# Side-chain changes in a minibinder against an HxlR-type protein

The binder covers a mixed surface of helices, strands and loops on its target, a bacterial HTH hxlR-type domain-containing protein. Aromatic and aliphatic side chains lie there among arginines, lysines and glutamates. The 90-residue minibinder meets them mainly with helices 1 and 4.

Target sequence: MRRYANSTSFKRSNCAVACTLDLIGDKWTLLIIRDMFFGKTRYKEFQDSEEGIPTNILTNRLRKLESAGLVAKSPYQKNPVRYEYRLTEAGRSLGPILKSIINWAGEYIPGVRRPKASQTRTTG

Starting binder: QLDVSKLTDDERTQYELLEADRRSLDKKLGAEKVERVIAIAIASAGEDDDEEAIAAVAEIAADDDDNGLEYIYMYNSIRRFYRRRRRRLQ

This is the structural model for those sequences.
């Protein structure tokens, strides 16, 4: 709470689970974070992911992640200027949460495959 | 091996971000494992697809189930920086 709260108001409650869901609890945000962990940095790469995130949602979610301090957008090239998204230290701290989701789903949801570190080329 | 004096301004900015991330991860994860991942990423930057490097990082990541994805993120970030630099110098 203290790390990301610059205001004293909460959307629904001050429960840690509720606050976390208000920030990353939709069906798209953690997929974007997954993609960044596995090497994607450009808007088109996120857009091309298997789950097919709609453009307006992707734009909205990247802006929300930037506003929350979990993602930063920066240029990596001039002439022409090209941008990439990266996880901040706070964004990388979501790694254990994402890993727990993967482990739980792999154990309890039939037919789920666990991603491996080698997936960056096939998902791009 | 990297000559910092020869980086472009954009490359230097990205390098400084990577170095800040490395210092943070050294404290969190231990410098030995972080150095191993960095070395793997640099060595693999010359290859379009380096299955041995990916497997090596995955093994390090598996030893630390809670922090495994941070090793994978660091590998990808460092490899990307060096591959971009190689492409520029061609």
């Amino acid at each position: 709470m203290r790390r990301y709260a610059n205001s004293t108001s909460f959307k629904r409650s001050n429960c840690a689970v509720a606050c976390t869901l208000d920030l990353i609890g939709d069906k798209w945000t953690l997929l974007i974070i997954r993609d960044m962990f596995f090497g994607k940095t450009r808007y088109k790469e996120f857009q091309d992911s298997e789950e097919g995130i709609p453009t307006n949602i992707l734009t909205n979610r990247l802006r929300k992640l930037e506003s929350a301090g979990l993602v930063a957008k920066s240029p990596y090239q001039k002439n022409p200027v090209r941008y990439e998204y990266r996880l901040t230290e706070a964004g990388r701290s979501l790694g254990p949460i994402l890993k727990s989701i993967i482990n739980w789903a792999g154990e309890y949801i039939p037919g789920v495959r666990r991603p491996k570190a080698s997936q960056t080329r096939t998902t791009g | 091996q990297l000559d910092v004096s020869k980086l472009t301004d954009d490359e230097r900015t990205q390098y400084e971000l990577l170095e800040a991330d490395r210092r943070s991860l050294d404290k969190k994860l231990g410098a030995e494992k972080v150095e191993r991942v960095i070395a793997i990423a640099i060595a693999s930057a010359g290859e379009d697809d380096d299955e041995e490097a990916i497997a090596a990082v995955a093994e390090i990541a598996a030893d630390d189930d809670d922090n495994g994805l941070e090793y994978i993120y660091m590998y990808n970030s460092i490899r990307r920086f060096y591959r971009r630099r190689r492409r520029r110098l061609q």

Every verdict on binding comes from a computed assessment of a predicted structure, and nothing is measured. Each variant is built from and compared with the reference, the best design up to that point.

## Histidine in place of Leu17

Given histidine in place of Leu17, the variant is expected to roughly equal the reference in binding the target. Both side chains rest against target Arg86 from helix 1, which suggests that this contact does not require an aliphatic residue. Leucine stays.

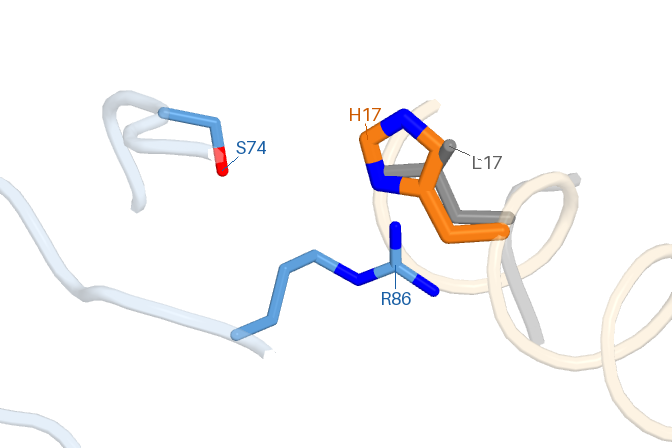
Histidine in place of Leu17 near target Ser74 and Arg86, with the old side chain gray, the new one orange and target residues blue. Only one of the repeated predictions is pictured each time, with dashes for its possible hydrogen bonds; some don't hold up in repeat predictions, and the text doesn't count them.

## Glycine in place of Asp21

The variant with glycine in place of Asp21 is predicted to bind less strongly. On helix 1, the aspartate lies against target Arg92 and forms a salt bridge with it, whereas glycine makes no lasting contact. The lost charge pair is a likely cause, and glycine may also loosen the helix.

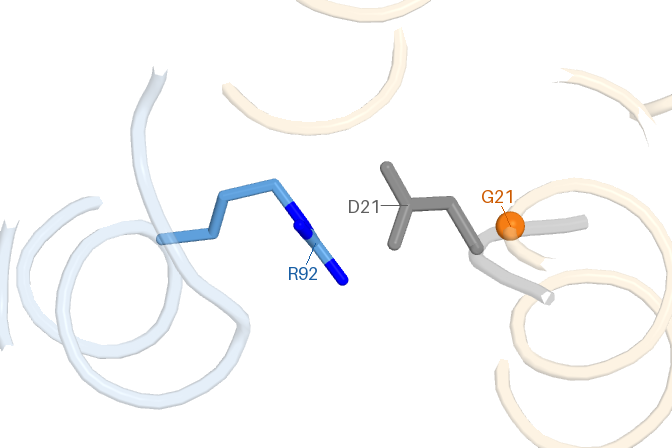
Glycine in place of Asp21, beside target Arg92.

## Glutamate in place of Asp48, leucine in place of Arg84

The binder takes glutamate in place of Asp48 and leucine in place of Arg84, and its predicted affinity falls. Loop position 48 has no steady partner in either form. On helix 4, Arg84 leans on target Tyr76 and pairs with target Glu84, while leucine only grazes target Arg42. That loss is the more plausible explanation, although the changes are not separated.

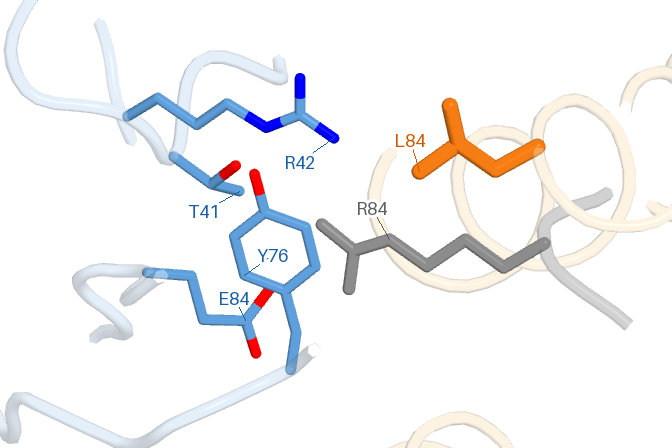
Leucine in place of Arg84, with target Thr41, Arg42, Tyr76 and Glu84.

## Isoleucine in place of Asp10

Isoleucine in place of Asp10 is evaluated for its effect on binding, and the prediction is favorable. The aspartate, on helix 1, touches target Lys78 and hydrogen-bonds to its backbone. Isoleucine gives up that bond but lies along target Pro75, Tyr76, Gln77 and Lys78, whose rings and methylene groups appear to suit a nonpolar partner. Binder Asn76 also gains hydrogen bonds to target Ala117 and Ser118. This variant becomes the reference.

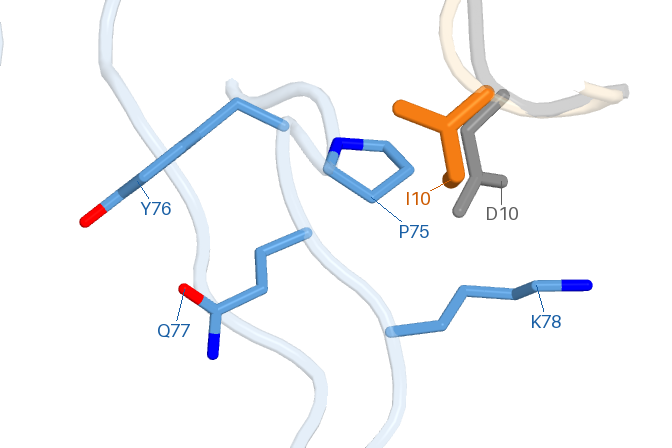
Isoleucine in place of Asp10, along target Pro75 to Lys78.

## Glutamine in place of Ile10

Given glutamine in place of Ile10, the variant is expected to fall short of the reference in binding. Glutamine still meets target Tyr76 and Lys78 but loses Pro75 and Gln77. New hydrogen bonds from binder Gln14 to target Ser74 and Pro75 apparently do not make up for the reduced nonpolar contact.

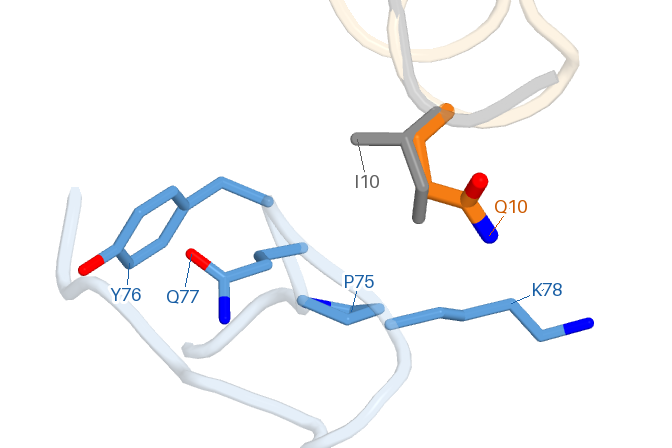
Glutamine in place of Ile10, along target Pro75 to Lys78.

## Asparagine in place of Ser24, glutamate in place of Arg80

The variant with asparagine in place of Ser24 and glutamate in place of Arg80 is predicted to bind more weakly. Position 24, on helix 1, loses its hydrogen bond to target Glu89. On helix 4, Arg80 bonds to the backbone of target Gly39 and rests on Thr41; glutamate, unable to donate such a bond, keeps neither contact. Either change could be responsible.

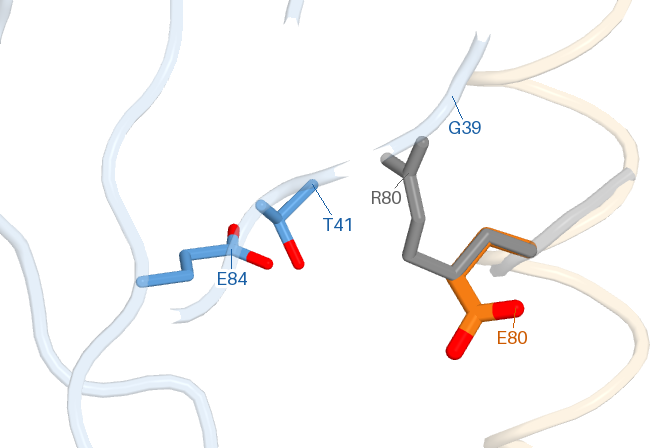
Glutamate in place of Arg80, with target Gly39, Thr41 and Glu84.

## Glutamate in place of Asp9, phenylalanine in place of Leu69

The binder is modified with glutamate in place of Asp9 and phenylalanine in place of Leu69, and its computed affinity holds about steady. Position 9, on helix 1, makes no lasting contact either way. Leu69, on helix 4, sits against target Phe37, Phe38, Gly95, Leu98 and Lys99. Phenylalanine keeps this largely hydrophobic patch and reaches target Ile102 too, without evident benefit. Neither change is kept.

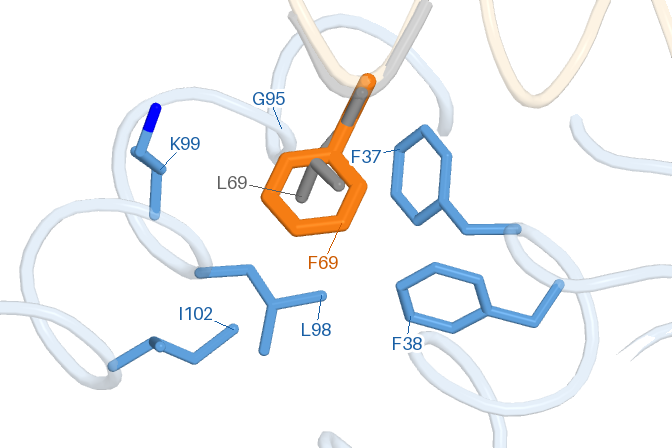
Phenylalanine in place of Leu69, among target Phe37, Phe38, Leu98 and Ile102.

## Tryptophan in place of Asp65, arginine in place of Tyr73

Tryptophan in place of Asp65 and arginine in place of Tyr73 are assessed together, and the predicted effect on binding is strongly unfavorable. In the reference, loop residue Asp65 only brushes target Lys99. Tyr73, on helix 4, nestles among target Met36, Phe37, Leu87 and Arg92 and hydrogen-bonds to the Leu87 backbone.

The variant cannot be placed reliably on the target, so its contacts are unknown. Losing the ring and bringing a positive charge near target Arg92 could be costly, but the tryptophan may contribute.

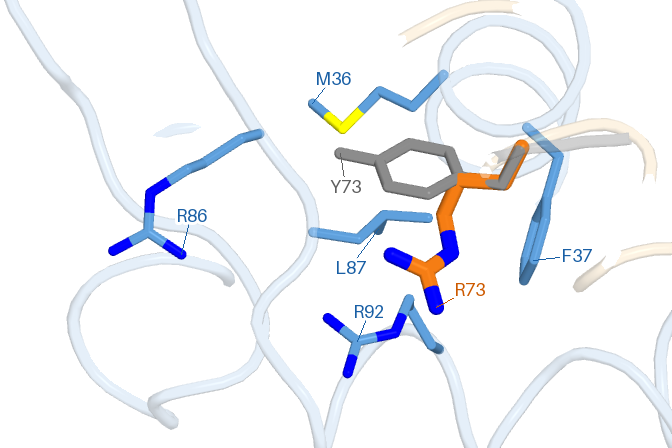
Arginine in place of Tyr73, overlaid on the reference pose with target Met36, Phe37, Leu87 and Arg92.

## Tryptophan in place of Ile72

Given tryptophan in place of Ile72, the variant is expected to bind about as well as the reference. This helix 4 position keeps target Ala117 but leaves Phe38. Binder Asn76 loses its bonds to target Ala117 and Ser118, while binder Asp65 gains a salt bridge to target Lys99. These shifts may offset one another, and isoleucine stays.

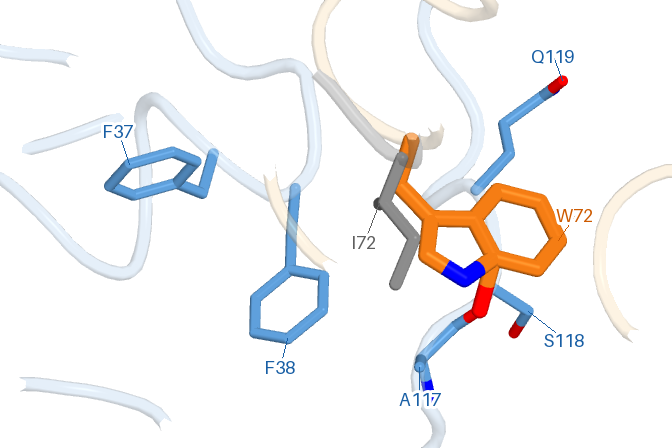
Tryptophan in place of Ile72, near target Phe37, Phe38, Ala117 and Ser118.

## Glutamate in place of Asp9, tryptophan in place of Leu69

The variant with glutamate in place of Asp9 and tryptophan in place of Leu69 is predicted to bind about as strongly as the reference. Tryptophan retains leucine's partners and adds target Ile102. Glu9 now pairs with target Lys78, and binder Asp49 and Asp65 form salt bridges to target Arg121 and Lys99, respectively. The contacts do not explain the lack of gain, and the reference stands.

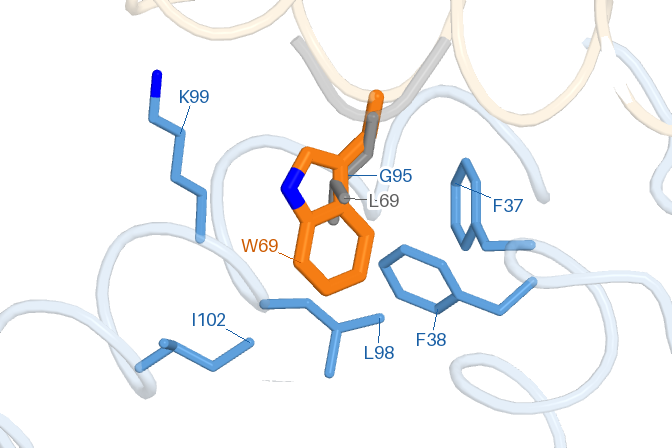
Tryptophan in place of Leu69, among target Phe37, Phe38, Lys99 and Ile102.

## Tyrosine in place of Leu69

The binder receives tyrosine in place of Leu69, and its modelled affinity stays about level. Like the other aromatics, tyrosine covers the same patch and extends to target Ile102. Leucine seems to supply the useful packing already, and it is retained.

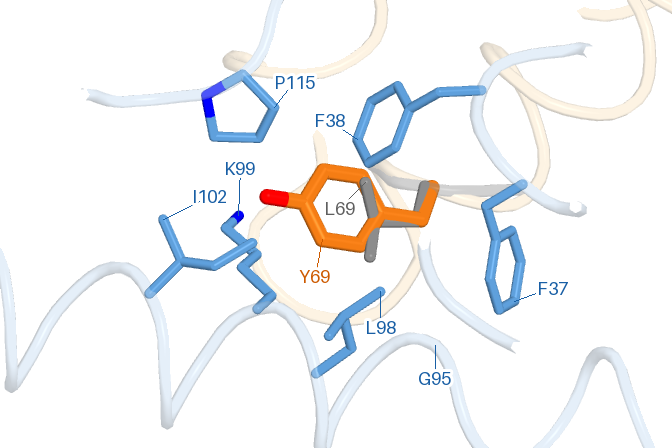
Tyrosine in place of Leu69, with target Phe37, Phe38, Ile102 and Pro115.

## Aspartate in place of Ile10, phenylalanine in place of Leu69

Aspartate in place of Ile10 is evaluated with phenylalanine in place of Leu69, and the computed call on binding is unfavorable. Aspartate recovers its bond to the target Lys78 backbone but loses Pro75 and Gln77, while phenylalanine again adds target Ile102. Position 10 is the likely cause, since aspartate also trails isoleucine when that is the only difference.

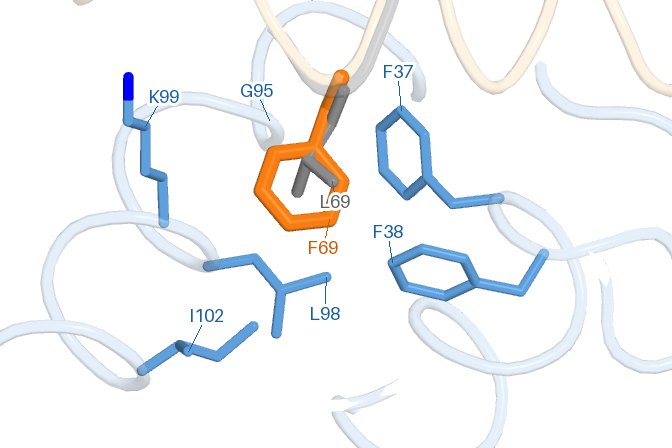
Phenylalanine in place of Leu69, with target Phe37, Phe38, Gly95 and Ile102.

## Isoleucine in place of Tyr73, leucine in place of Arg84

Given isoleucine in place of Tyr73 and leucine in place of Arg84, the variant is expected to fall far short of the reference in binding. No trustworthy arrangement of the complex emerges. Isoleucine lacks tyrosine's ring and its hydroxyl for bonding to target Leu87, and leucine cannot form a salt bridge with target Glu84. This second large drop involving Tyr73 suggests an anchoring role, though neither variant isolates it.

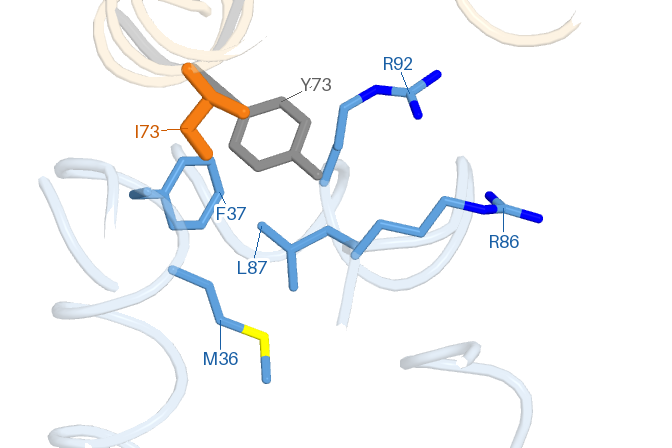
Isoleucine in place of Tyr73, overlaid on the reference pose with target Met36, Phe37, Leu87 and Arg92.

## Tyrosine in place of Gln14, glutamine in place of Arg79

The variant with tyrosine in place of Gln14 and glutamine in place of Arg79 is predicted to bind less tightly. Gln14, on helix 1, rests against target Tyr76, whereas its replacement only skims target Glu84. Position 79, on helix 4, loses a faint contact with target Thr120. Binder Ile72 and Asn76 also lose contacts with target Ala117, so the cause remains unassigned.

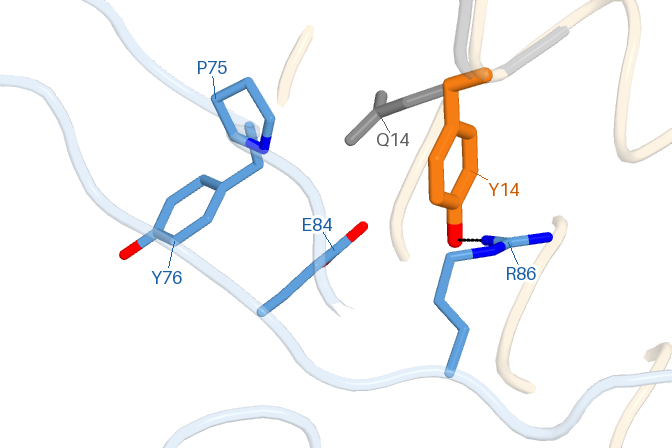
Tyrosine in place of Gln14, with target Pro75, Tyr76, Glu84 and Arg86.

## Isoleucine in place of Thr13, leucine in place of Ile54

The binder is altered with isoleucine in place of Thr13 and leucine in place of Ile54, and its predicted affinity rises. Thr13 has no steady partner, but Ile13 reaches target Pro75, one helical turn from binder Ile10. On helix 3, Leu54 keeps target Ala117 and lets go of Ser118.

Binder Gln14 trades its contact with target Tyr76 for hydrogen bonds to Ser74 and the Pro75 backbone, and binder Asp50 pairs with target Arg121. Broader nonpolar cover of the proline may help, but the credit belongs to the two changes together. Both enter the reference.

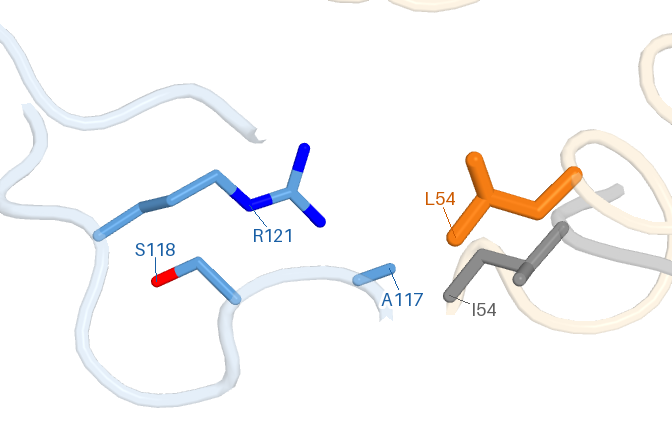
Leucine in place of Ile54, near target Ala117, Ser118 and Arg121.

## Isoleucine in place of Arg80

Isoleucine in place of Arg80 is examined for its effect on binding, and the prediction is unfavorable. Here the arginine bonds to the target Gly39 backbone, rests on target Thr41 and pairs with target Glu84. Isoleucine makes only glancing contact with Gly39 and Thr41. The site appears to need a long, positively charged hydrogen-bond donor, and arginine stays.

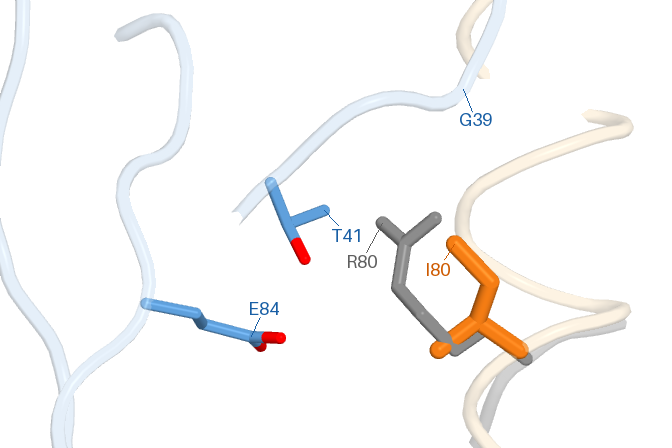
Isoleucine in place of Arg80, with target Gly39, Thr41 and Glu84.

## The resulting design

The best design carries isoleucine in place of both Asp10 and Thr13, and leucine in place of Ile54. It is predicted to bind far better than the starting binder, and its interface is modelled with confidence.

Final sequence: QLDVSKLTDIERIQYELLEADRRSLDKKLGAEKVERVIAIAIASAGEDDDEEALAAVAEIAADDDDNGLEYIYMYNSIRRFYRRRRRRLQ

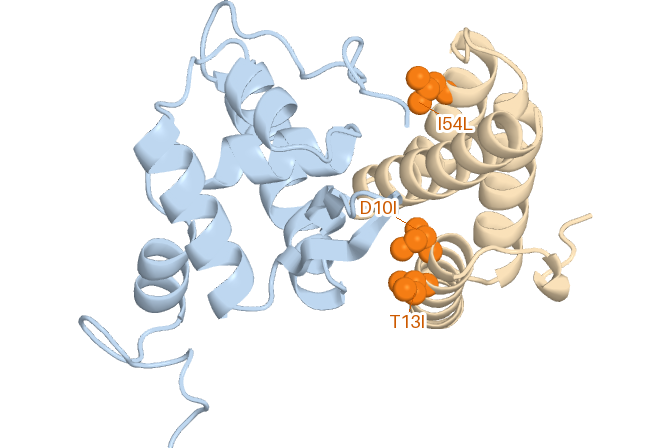
The whole final complex, with the target pale blue, the binder pale orange and side chains that differ from the start as orange spheres.

## What this target wants from a binder

On helix 1, the predictions favor nonpolar contact with the target stretch from Pro75 to Lys78. Isoleucine at binder position 10 outperforms both aspartate and glutamine, while Ile13 is supported only in combination with Leu54 on helix 3. Binder Asp21 is favored over glycine opposite target Arg92, and position 17 accepts leucine or histidine.

On helix 4, the predictions favor keeping Tyr73, whose ring and hydroxyl fit the site around target Phe37 and Leu87. They also favor Arg80 and Arg84 facing target Glu84 and its neighbors. The evidence is direct for Arg80, but comes from paired changes for Tyr73 and Arg84, as it does for Gln14 and Ser24 on helix 1. Leucine suffices at binder position 69, and larger aromatics there or tryptophan at 72 bring no predicted gain.

The models thus argue against polar replacements for binder Ile10, against removing the Tyr73 ring, and against neutralizing or reversing the charges that face target Arg92 and Glu84.